Client: My target is the molybdopterin synthase catalytic subunit from Hyphomicrobiales: MKIKISVQPQDFDMGAEVDKIRNHSASVGGIVAFCGLCRSEGGRLSALEIEHYPGMAEKRIKQIVDDASTRWSLEGVTVIHRFGTIKVGEQIVLVVTASPHRREAFDAANFIMDFLKTEAPFWKKEHLRDGTPQNWVEAKATDEHTKVRWQKKSGQSKK

My starting design is an 80-residue minibinder: GKPSLLERLREAFKKANEYLGLSLPPHIYEKMASYIKDEDIKKVDKILKKLKKAVKEKKPDEEVEYYIFELFKYFPTSIF

Co-folded model of the target and the binder:
Amino acid sequence: MKIKISVQPQDFDMGAEVDKIRNHSASVGGIVAFCGLCRSEGGRLSALEIEHYPGMAEKRIKQIVDDASTRWSLEGVTVIHRFGTIKVGEQIVLVVTASPHRREAFDAANFIMDFLKTEAPFWKKEHLRDGTPQNWVEAKATDEHTKVRWQKKSGQSKK
Amino acid sequence: GKPSLLERLREAFKKANEYLGLSLPPHIYEKMASYIKDEDIKKVDKILKKLKKAVKEKKPDEEVEYYIFELFKYFPTSIF
């Protein structure tokens, strides 16, 4: 399995990252790419400021990817997460999964995103267009509940 | 008397970071301390004790990291 994990301030090229995984193995039957963007929220936001725990963020992402690889047959995984000030319309995060099978590529991408959103040490603060005070963004209850679908039943652990 | 939550967080993370060869931006400790709810302080202190013990006993990096991630459950992390 080809793994790329990068926590970086600079933008990335989604197409180039997909091509790297596609060219890695003839066994790839499906590729899923998810790109998270900074949304305007009806003109309310101008940017997000994303902070992280250097070194630890990469380690946590690796743990999440490794867990995904115990659950699904994966030929490649790329996770790129940006930090710093990310303006509306700019890319924040990329998850690319490649598998012999379509369903596994989708399931792995969803799993990785669900755990990235709630367990990786990234913290985001909103920059509002009107200049009002910034607020820390809390994890949503729906994000925490979404992870429940990935919990293993008793006696079925593969970790 | 008793050190503040902020001081307890700084102390535990300083030792853990030195052990792991990492660093956390200093202002994150203030954010952690301000965000942790009063009702969770006892749980957080139990984890801080385990973290400090793991570092003192030179446990594998993965165990020290595990306790750090348990603390992050009390300080929201998110993307988007």
């Amino acid at each position: 399995m080809k793994i790329k994990i990068s926590v970086q301030p600079q933008d990335f090229d989604m197409g180039a990252e997909v091509d790297k995984i596609r060219n890695h193995s003839a066994s790839v039957g499906g590729i899923v790419a998810f790109c998270g963007l900074c949304r305007s929220e009806g003109g309310r936001l101008s940017a997000l400021e994303i902070e992280h725990y250097p070194g630890m963020a990469e380690k946590r992402i690796k743990q999440i990817v490794d867990d995904a690889s115990t659950r699904w047959s994966l030929e490649g995984v790329t996770v790129i997460h940006r930090f710093g000030t990310i303006k509306v319309g700019e890319q924040i995060v990329l998850v690319v999964t490649a598998s012999p099978h379509r369903r596994e590529a989708f399931d792995a991408a969803n799993f990785i995103m669900d755990f990235l959103k709630t367990e990786a040490p990234f913290w985001k603060k909103e920059h509002l267009r009107d200049g009002t005070p910034q607020n820390w963004v809390e994890a949503k209850a729906t994000d925490e509940h979404t992870k429940v679908r990935w919990q293993k039943k008793s006696g079925q652990s593969k970790k | 008397g008793k050190p503040s939550l902020l001081e307890r967080l700084r102390e535990a993370f300083k030792k853990a970071n030195e052990y792991l060869g990492l660093s956390l931006p200093p202002h994150i400790y203030e954010k952690m301390a301000s965000y942790i709810k009063d009702e969770d302080i006892k749980k957080v202190d139990k984890i801080l004790k385990k973290l400090k013990k793991a570092v003192k006993e030179k446990k594998p990096d993965e165990e020290v990291e595990y306790y750090i991630f348990e603390l992050f459950k009390y300080f929201p992390t998110s993307i988007f």

How does it sit?

Consultant: Structures and outcomes here are all computed, by comparing predicted interfaces, and none is measured. Binder Leu24 and Phe72 lie against target Tyr53 and Trp123. Binder Lys31 and Glu65 form salt bridges with target Glu51 and Lys59, and the binder's tail runs along the target strand containing Phe122. Each step makes swaps in the parent, the best design so far.

Client: Binder Phe72 contacts target Tyr53, Pro121 and Trp123, and binder Phe75 also meets Trp123. Does Phe72Arg/Phe75Gln damage the interface?

Consultant: Yes, binding likely suffers badly. No reliable pose emerges, perhaps because polar side chains replace rings on a hydrophobic patch.

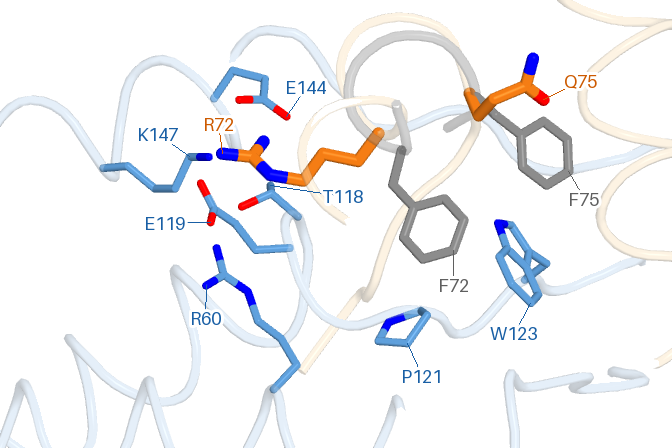
Phe72Arg/Phe75Gln overlaid on the parent's pose near target Pro121 and Trp123, with old side chains gray, new ones orange and target residues blue. Each close-up shows one of several predicted models, with close polar atoms joined by dashes; the description keeps to bonds found in a majority of the models.

Client: Binder Ser78 hydrogen-bonds to target Phe122 and Val137, while binder Ile79 touches target His81, Leu116, Lys117 and Phe122. Is Ser78Glu/Ile79Asp tighter or looser?

Consultant: Looser, by prediction. Those bonds and that packing go. Asp79 bonds through its backbone to target Lys124 but sits near target Asp143, which may repel it.

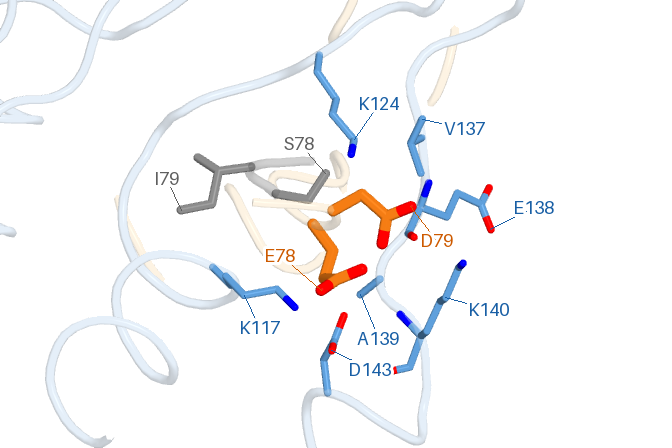
Ser78Glu/Ile79Asp with target Lys117, Lys124 and Asp143.

Client: Binder Asn17 hydrogen-bonds to target Tyr53, which binder Ser23 grazes. Is Asn17Arg/Ser23Tyr a gain-of-binding variant?

Consultant: No, the predicted loss is large. Its placement is uncertain; the bulkier residues may crowd Tyr53.

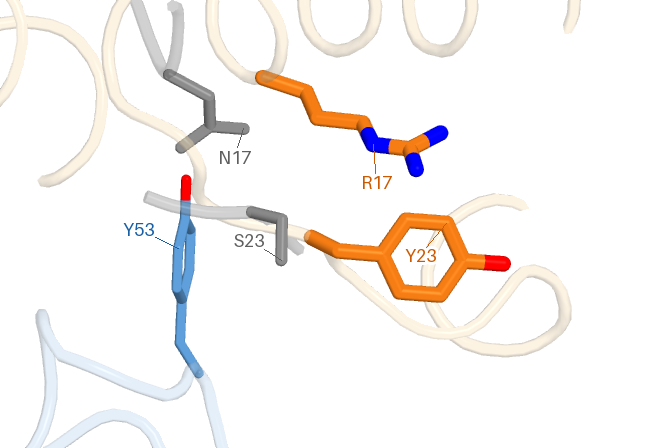
Asn17Arg/Ser23Tyr beside target Tyr53.

Client: Binder Leu24, Ile28 and Phe72 all meet target Trp123, and binder Ser78 bonds to target Phe122. Does Leu24Met/Ile28Val/Phe72Tyr/Ser78Asn hurt?

Consultant: Yes, binding likely drops sharply. Without a dependable model of the complex, no single swap can be blamed.

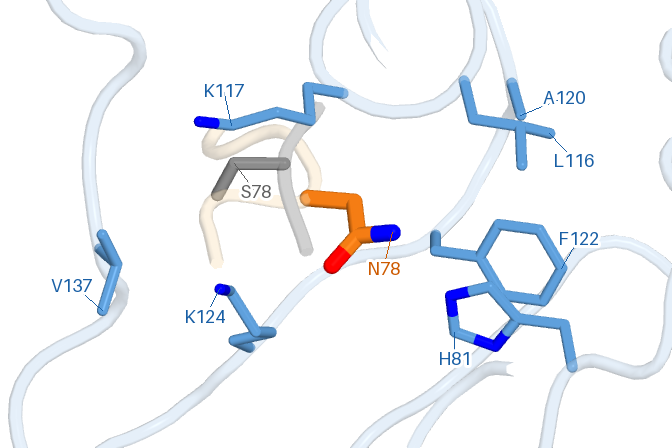
Ser78Asn near target Phe122, Lys124 and Val137.

Client: Binder Asn17 and Leu24 share target Tyr53, and Leu24 reaches target Trp123. Which way does Asn17Arg/Leu24Thr move affinity?

Consultant: It is predicted to be much looser, with no trustworthy pose. Arg17 is suspect again, though it never appears alone.

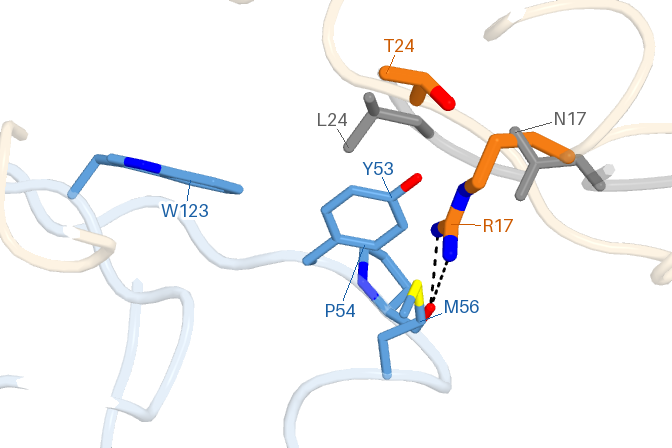
Asn17Arg/Leu24Thr with target Tyr53 and Trp123.

Client: Binder Ile68, Phe75 and Ile79 rest on target Met56, Trp123 and Phe122, respectively. Does Ile68Met/Phe75Val/Ile79Gln gain binding?

Consultant: No, it loses predicted binding. Met68 adds target Tyr53, but Val75 and Gln79 make no lasting contact, and binder Pro76 loses its bond to Trp123. The tail seems to loosen.

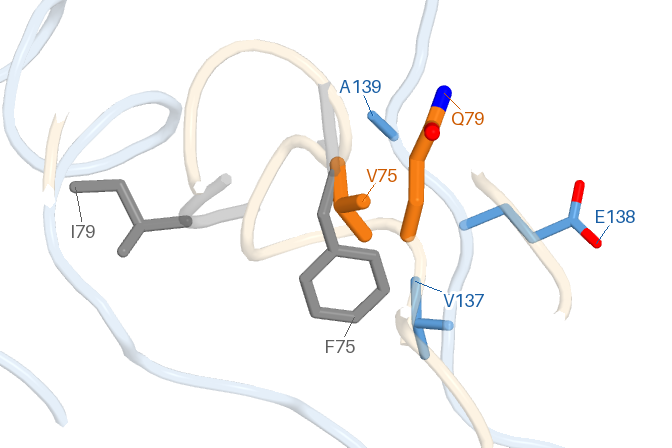
Phe75Val/Ile79Gln near target Val137 and Glu138, with the old binder overlaid on the new pose.

Client: Binder Ile28 touches target Glu51 and Trp123, binder Pro76 meets target Glu138, and binder Phe80 nestles among target Phe34, Ile92, Val93 and Met113. Is Ile28Glu/Pro76Glu/Phe80Met harmful?

Consultant: Yes, binding likely suffers. The new glutamates approach Glu51 and Glu138, probably causing repulsion. Met80 trades the hydrophobic pocket for target Lys117, and packing on Trp123 thins.

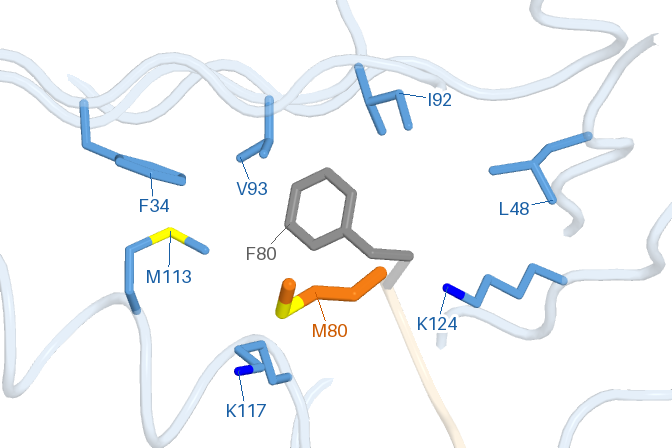
Phe80Met with target Phe34, Ile92, Met113 and Lys117.

Client: Binder Leu22 covers target Tyr53, Gly55 and Met56, while binder Ile28 and Phe72 contact target Trp123. Is Leu22Ile/Ile28Leu/Phe72Tyr tighter or looser?

Consultant: Far looser in the prediction, with no settled pose. These swaps are conservative, so shape may matter closely, or Tyr72's hydroxyl may fit poorly.

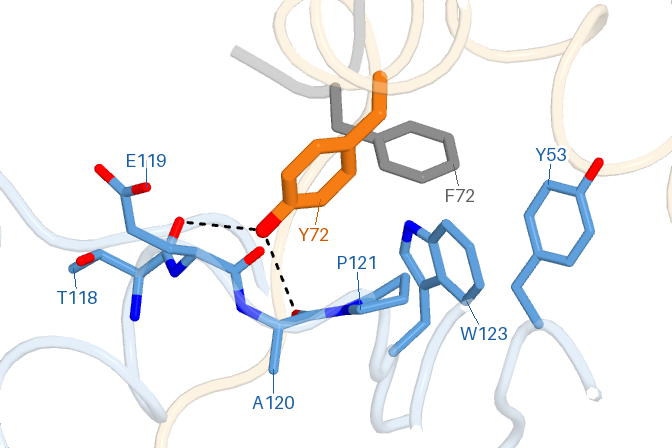
Phe72Tyr among target Tyr53, Pro121 and Trp123.

Client: Binder Pro25 skims target Pro54, binder Glu65 pairs with target Lys59, and binder Ser78 bonds to target Phe122. Does Pro25Glu/Glu65Lys/Ser78Tyr count as a gain?

Consultant: No, computed binding falls. Tyr78 keeps that backbone bond and packs against target Val137 and Ala139, but binder Pro76 loses its bond to target Trp123. Lys65 gives up its salt bridge, which may contribute, although binder Glu62 takes over at Lys59.

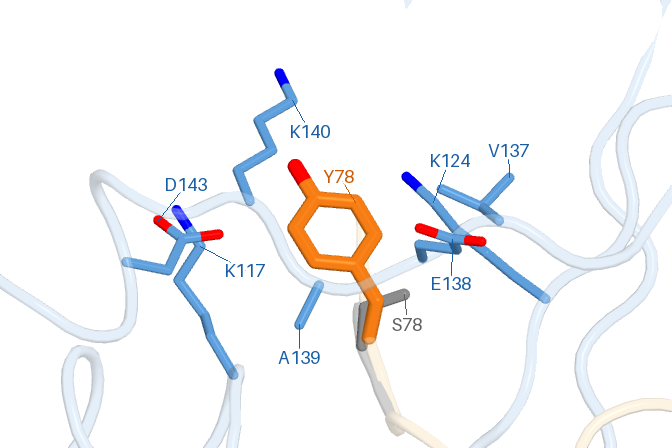
Ser78Tyr near target Val137 and Ala139.

Client: Binder Leu22 lies over target Tyr53, Gly55 and Met56; binder Lys31 meets target Glu51 and Trp136. Does Leu22Thr/Lys31Arg damage the interface?

Consultant: No, it likely benefits binding, and becomes the parent. Arg31 keeps the salt bridge and packing, while Thr22 moves from Tyr53 toward target Lys59. Binder Ser23 gains a backbone bond with target Pro54, and binder Phe13 reaches Tyr53. The loop may seat better, though either swap could be responsible.

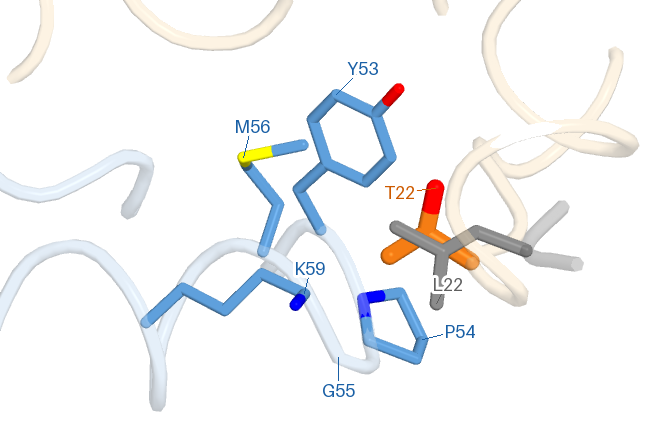
Leu22Thr with target Tyr53, Pro54, Met56 and Lys59.

Client: Binder Leu20 brushes target Met56 and Lys59, and binder Phe75 leans on target Trp123. How does Leu20Ala/Phe75Trp compare?

Consultant: It is modelled as much looser. Trp75 still meets Trp123, but binder Ser23 loses its backbone bond. Shrinking Leu20 might unsettle the loop; the contacts hardly explain so large a drop.

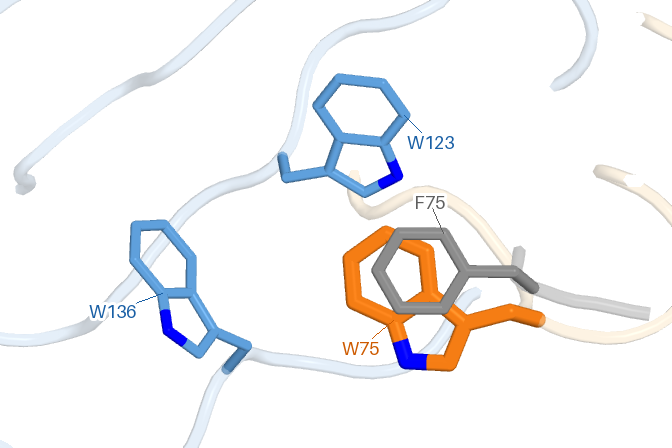
Phe75Trp beside target Trp123 and Trp136.

Client: Binder Phe13 and Phe72 both touch target Tyr53, and Phe72 also meets target Trp123. Is Phe13Tyr/Phe72Trp a gain?

Consultant: No, expect a large loss of binding. Tyr13 keeps Tyr53, but Trp72 leaves Trp123 for target Arg60 and Pro121, and the binder's loop releases target Pro54. The bigger ring may shift the fit.

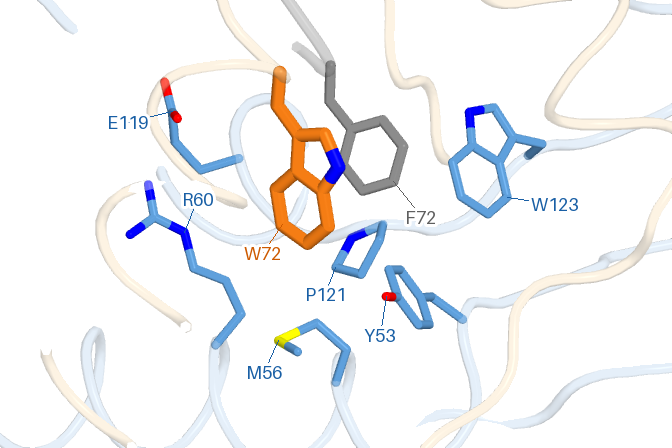
Phe72Trp with target Tyr53, Arg60, Pro121 and Trp123.

Client: Binder Ser23 and Ser78 make backbone bonds with target Pro54 and Phe122, and binder Asp61 only just reaches target Lys59. Does Ser23Asn/Asp61Glu/Ser78Phe do harm?

Consultant: No, binding likely improves, so this is the new parent. Both bonds survive, the longer Glu61 forms a salt bridge with Lys59, and Phe78 packs against target Trp123 and Lys124. Binder Thr22 also hydrogen-bonds to target Tyr53. Any of these could help.

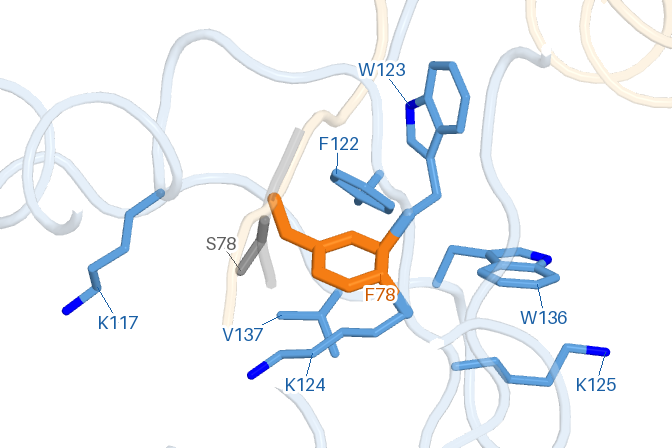
Ser78Phe with target Phe122, Trp123 and Lys124.

Client: Binder Leu24 contacts target Tyr53, and binder Tyr35 now just grazes target Asn135 and Trp136. Is Leu24Ala/Tyr35Arg tighter or looser?

Consultant: Far looser, as predicted. Arg35 bonds to Trp136 and pairs with target Glu138, and Ala24 still touches Tyr53, but binder Thr22 lets go of that ring. Lost bulk at 24 may outweigh the new salt bridge.

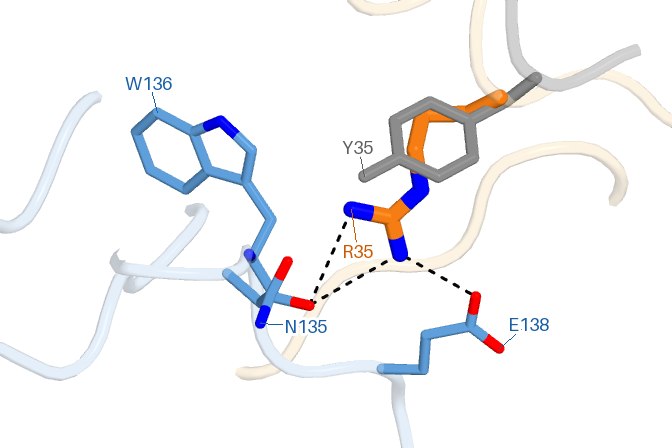
Tyr35Arg near target Trp136 and Glu138.

Client: Binder Leu24 touches target Tyr53, binder Phe69 covers target Met56, Arg60 and Pro121, and binder Thr77 bonds to target Ala139. Binder Glu62 has no stable partner. Does Leu24Met/Glu62Lys/Phe69Met/Thr77Asn gain binding?

Consultant: Yes, it gains predicted binding and is carried forward. Met24 and Asn77 keep those contacts, Lys62 brushes target Gln63, and Met69 lies on Arg60 and target Glu119. Binder Phe13, Ile68 and Phe72 add packing, perhaps offsetting binder Glu65's lost salt bridge. Evidently Met24 is tolerated in this setting.

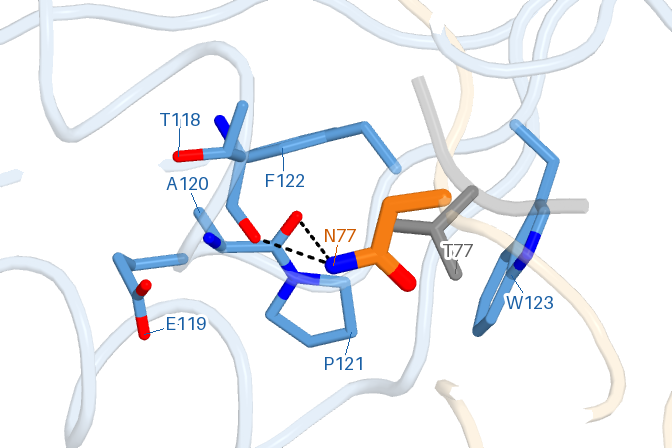
Thr77Asn near target Pro121, Phe122 and Trp123.

Client: Binder Phe13 and Met24 press on target Tyr53, and binder Ile79 now meets target Lys117 and Asp143. Does Phe13Ile/Met24Ala/Ile79Tyr weaken the interface?

Consultant: Yes, binding likely suffers greatly. Tyr79 retains Lys117 and Ala24 retains Tyr53, but Ile13 scarcely reaches that ring and binder Thr22 loses it. Smaller side chains probably leave it poorly enclosed.

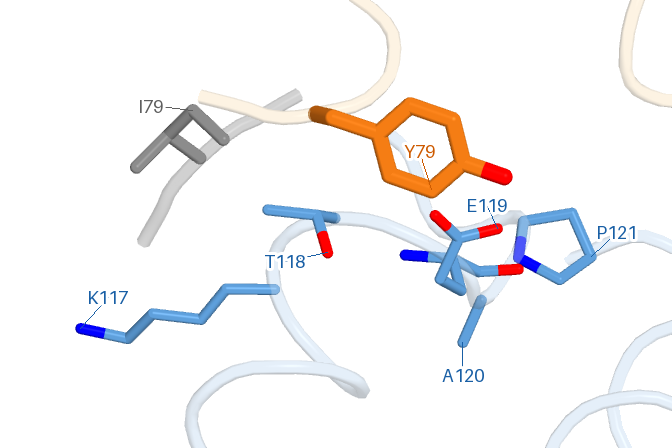
Ile79Tyr near target Lys117, with the old binder overlaid on the new pose.

Client: Binder Asn17 hydrogen-bonds to target Tyr53, while binder Ser34 has no regular contact. Is Asn17Asp/Ser34Ala tighter or looser?

Consultant: Tighter in the prediction, and it is kept. Asp17 retains the bond and also packs on Tyr53, whose hydroxyl may favor a carboxylate. Ala34 stays off the target but could stabilize its own helix.

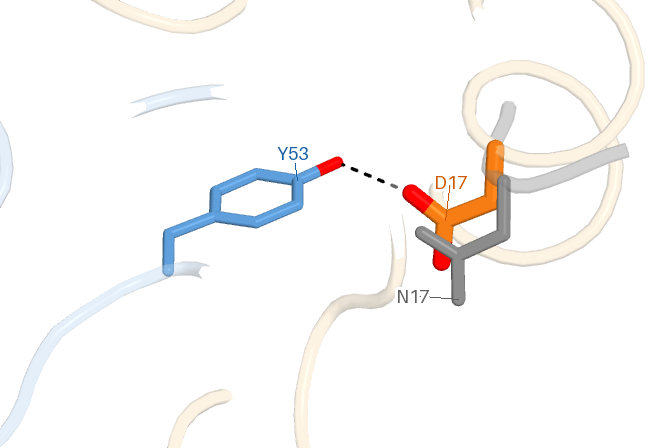
Asn17Asp beside target Tyr53.

Client: Which design is best overall?

Consultant: That one, with a confidently modelled interface and predicted binding far better than at the start: GKPSLLERLREAFKKADEYLGTNMPPHIYERMAAYIKDEDIKKVDKILKKLKKAVKEKKPEKEVEYYIMELFKYFPNFIF

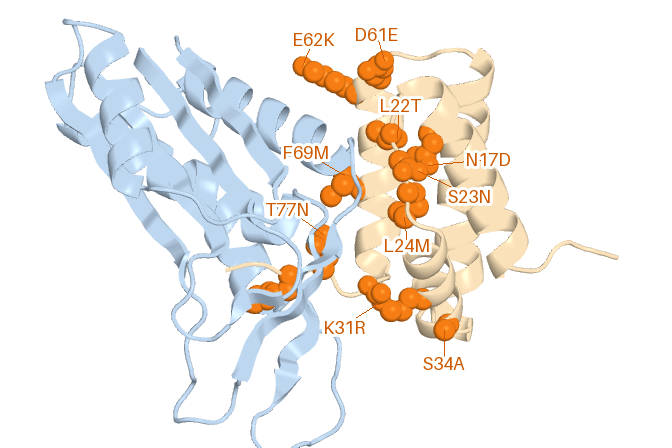
The final complex, target pale blue and binder pale orange, with side chains that differ from the start as orange spheres.

Client: So what does this target want?

Consultant: Swaps come in groups, so individual preferences are inferences. The predictions favor enclosing target Tyr53 and Trp123 with hydrophobic binder residues: Phe13, Leu or Met at 24, Ile28, Phe72 and Phe75. Compact polar binder residues, Asp17 and Thr22, add hydrogen bonds to Tyr53, and the backbone at binder 23 holds target Pro54.

Around that center, they favor complementary charge: binder Arg31 against target Glu51, and binder Glu61 and Glu65 toward target Lys59 and Arg60. The binder's tail does best with hydrophobic Ile79 and Phe80 near target Lys117 and Ile92. Binder Phe78 comes with a gain, though its contacts do not persist in the final model.

They disfavor replacing binder Phe72 or Phe75, even with other aromatics, as well as Arg at binder 17, small residues at 24, polar ones at 79, and acids facing target Glu51, Glu138 or Asp143.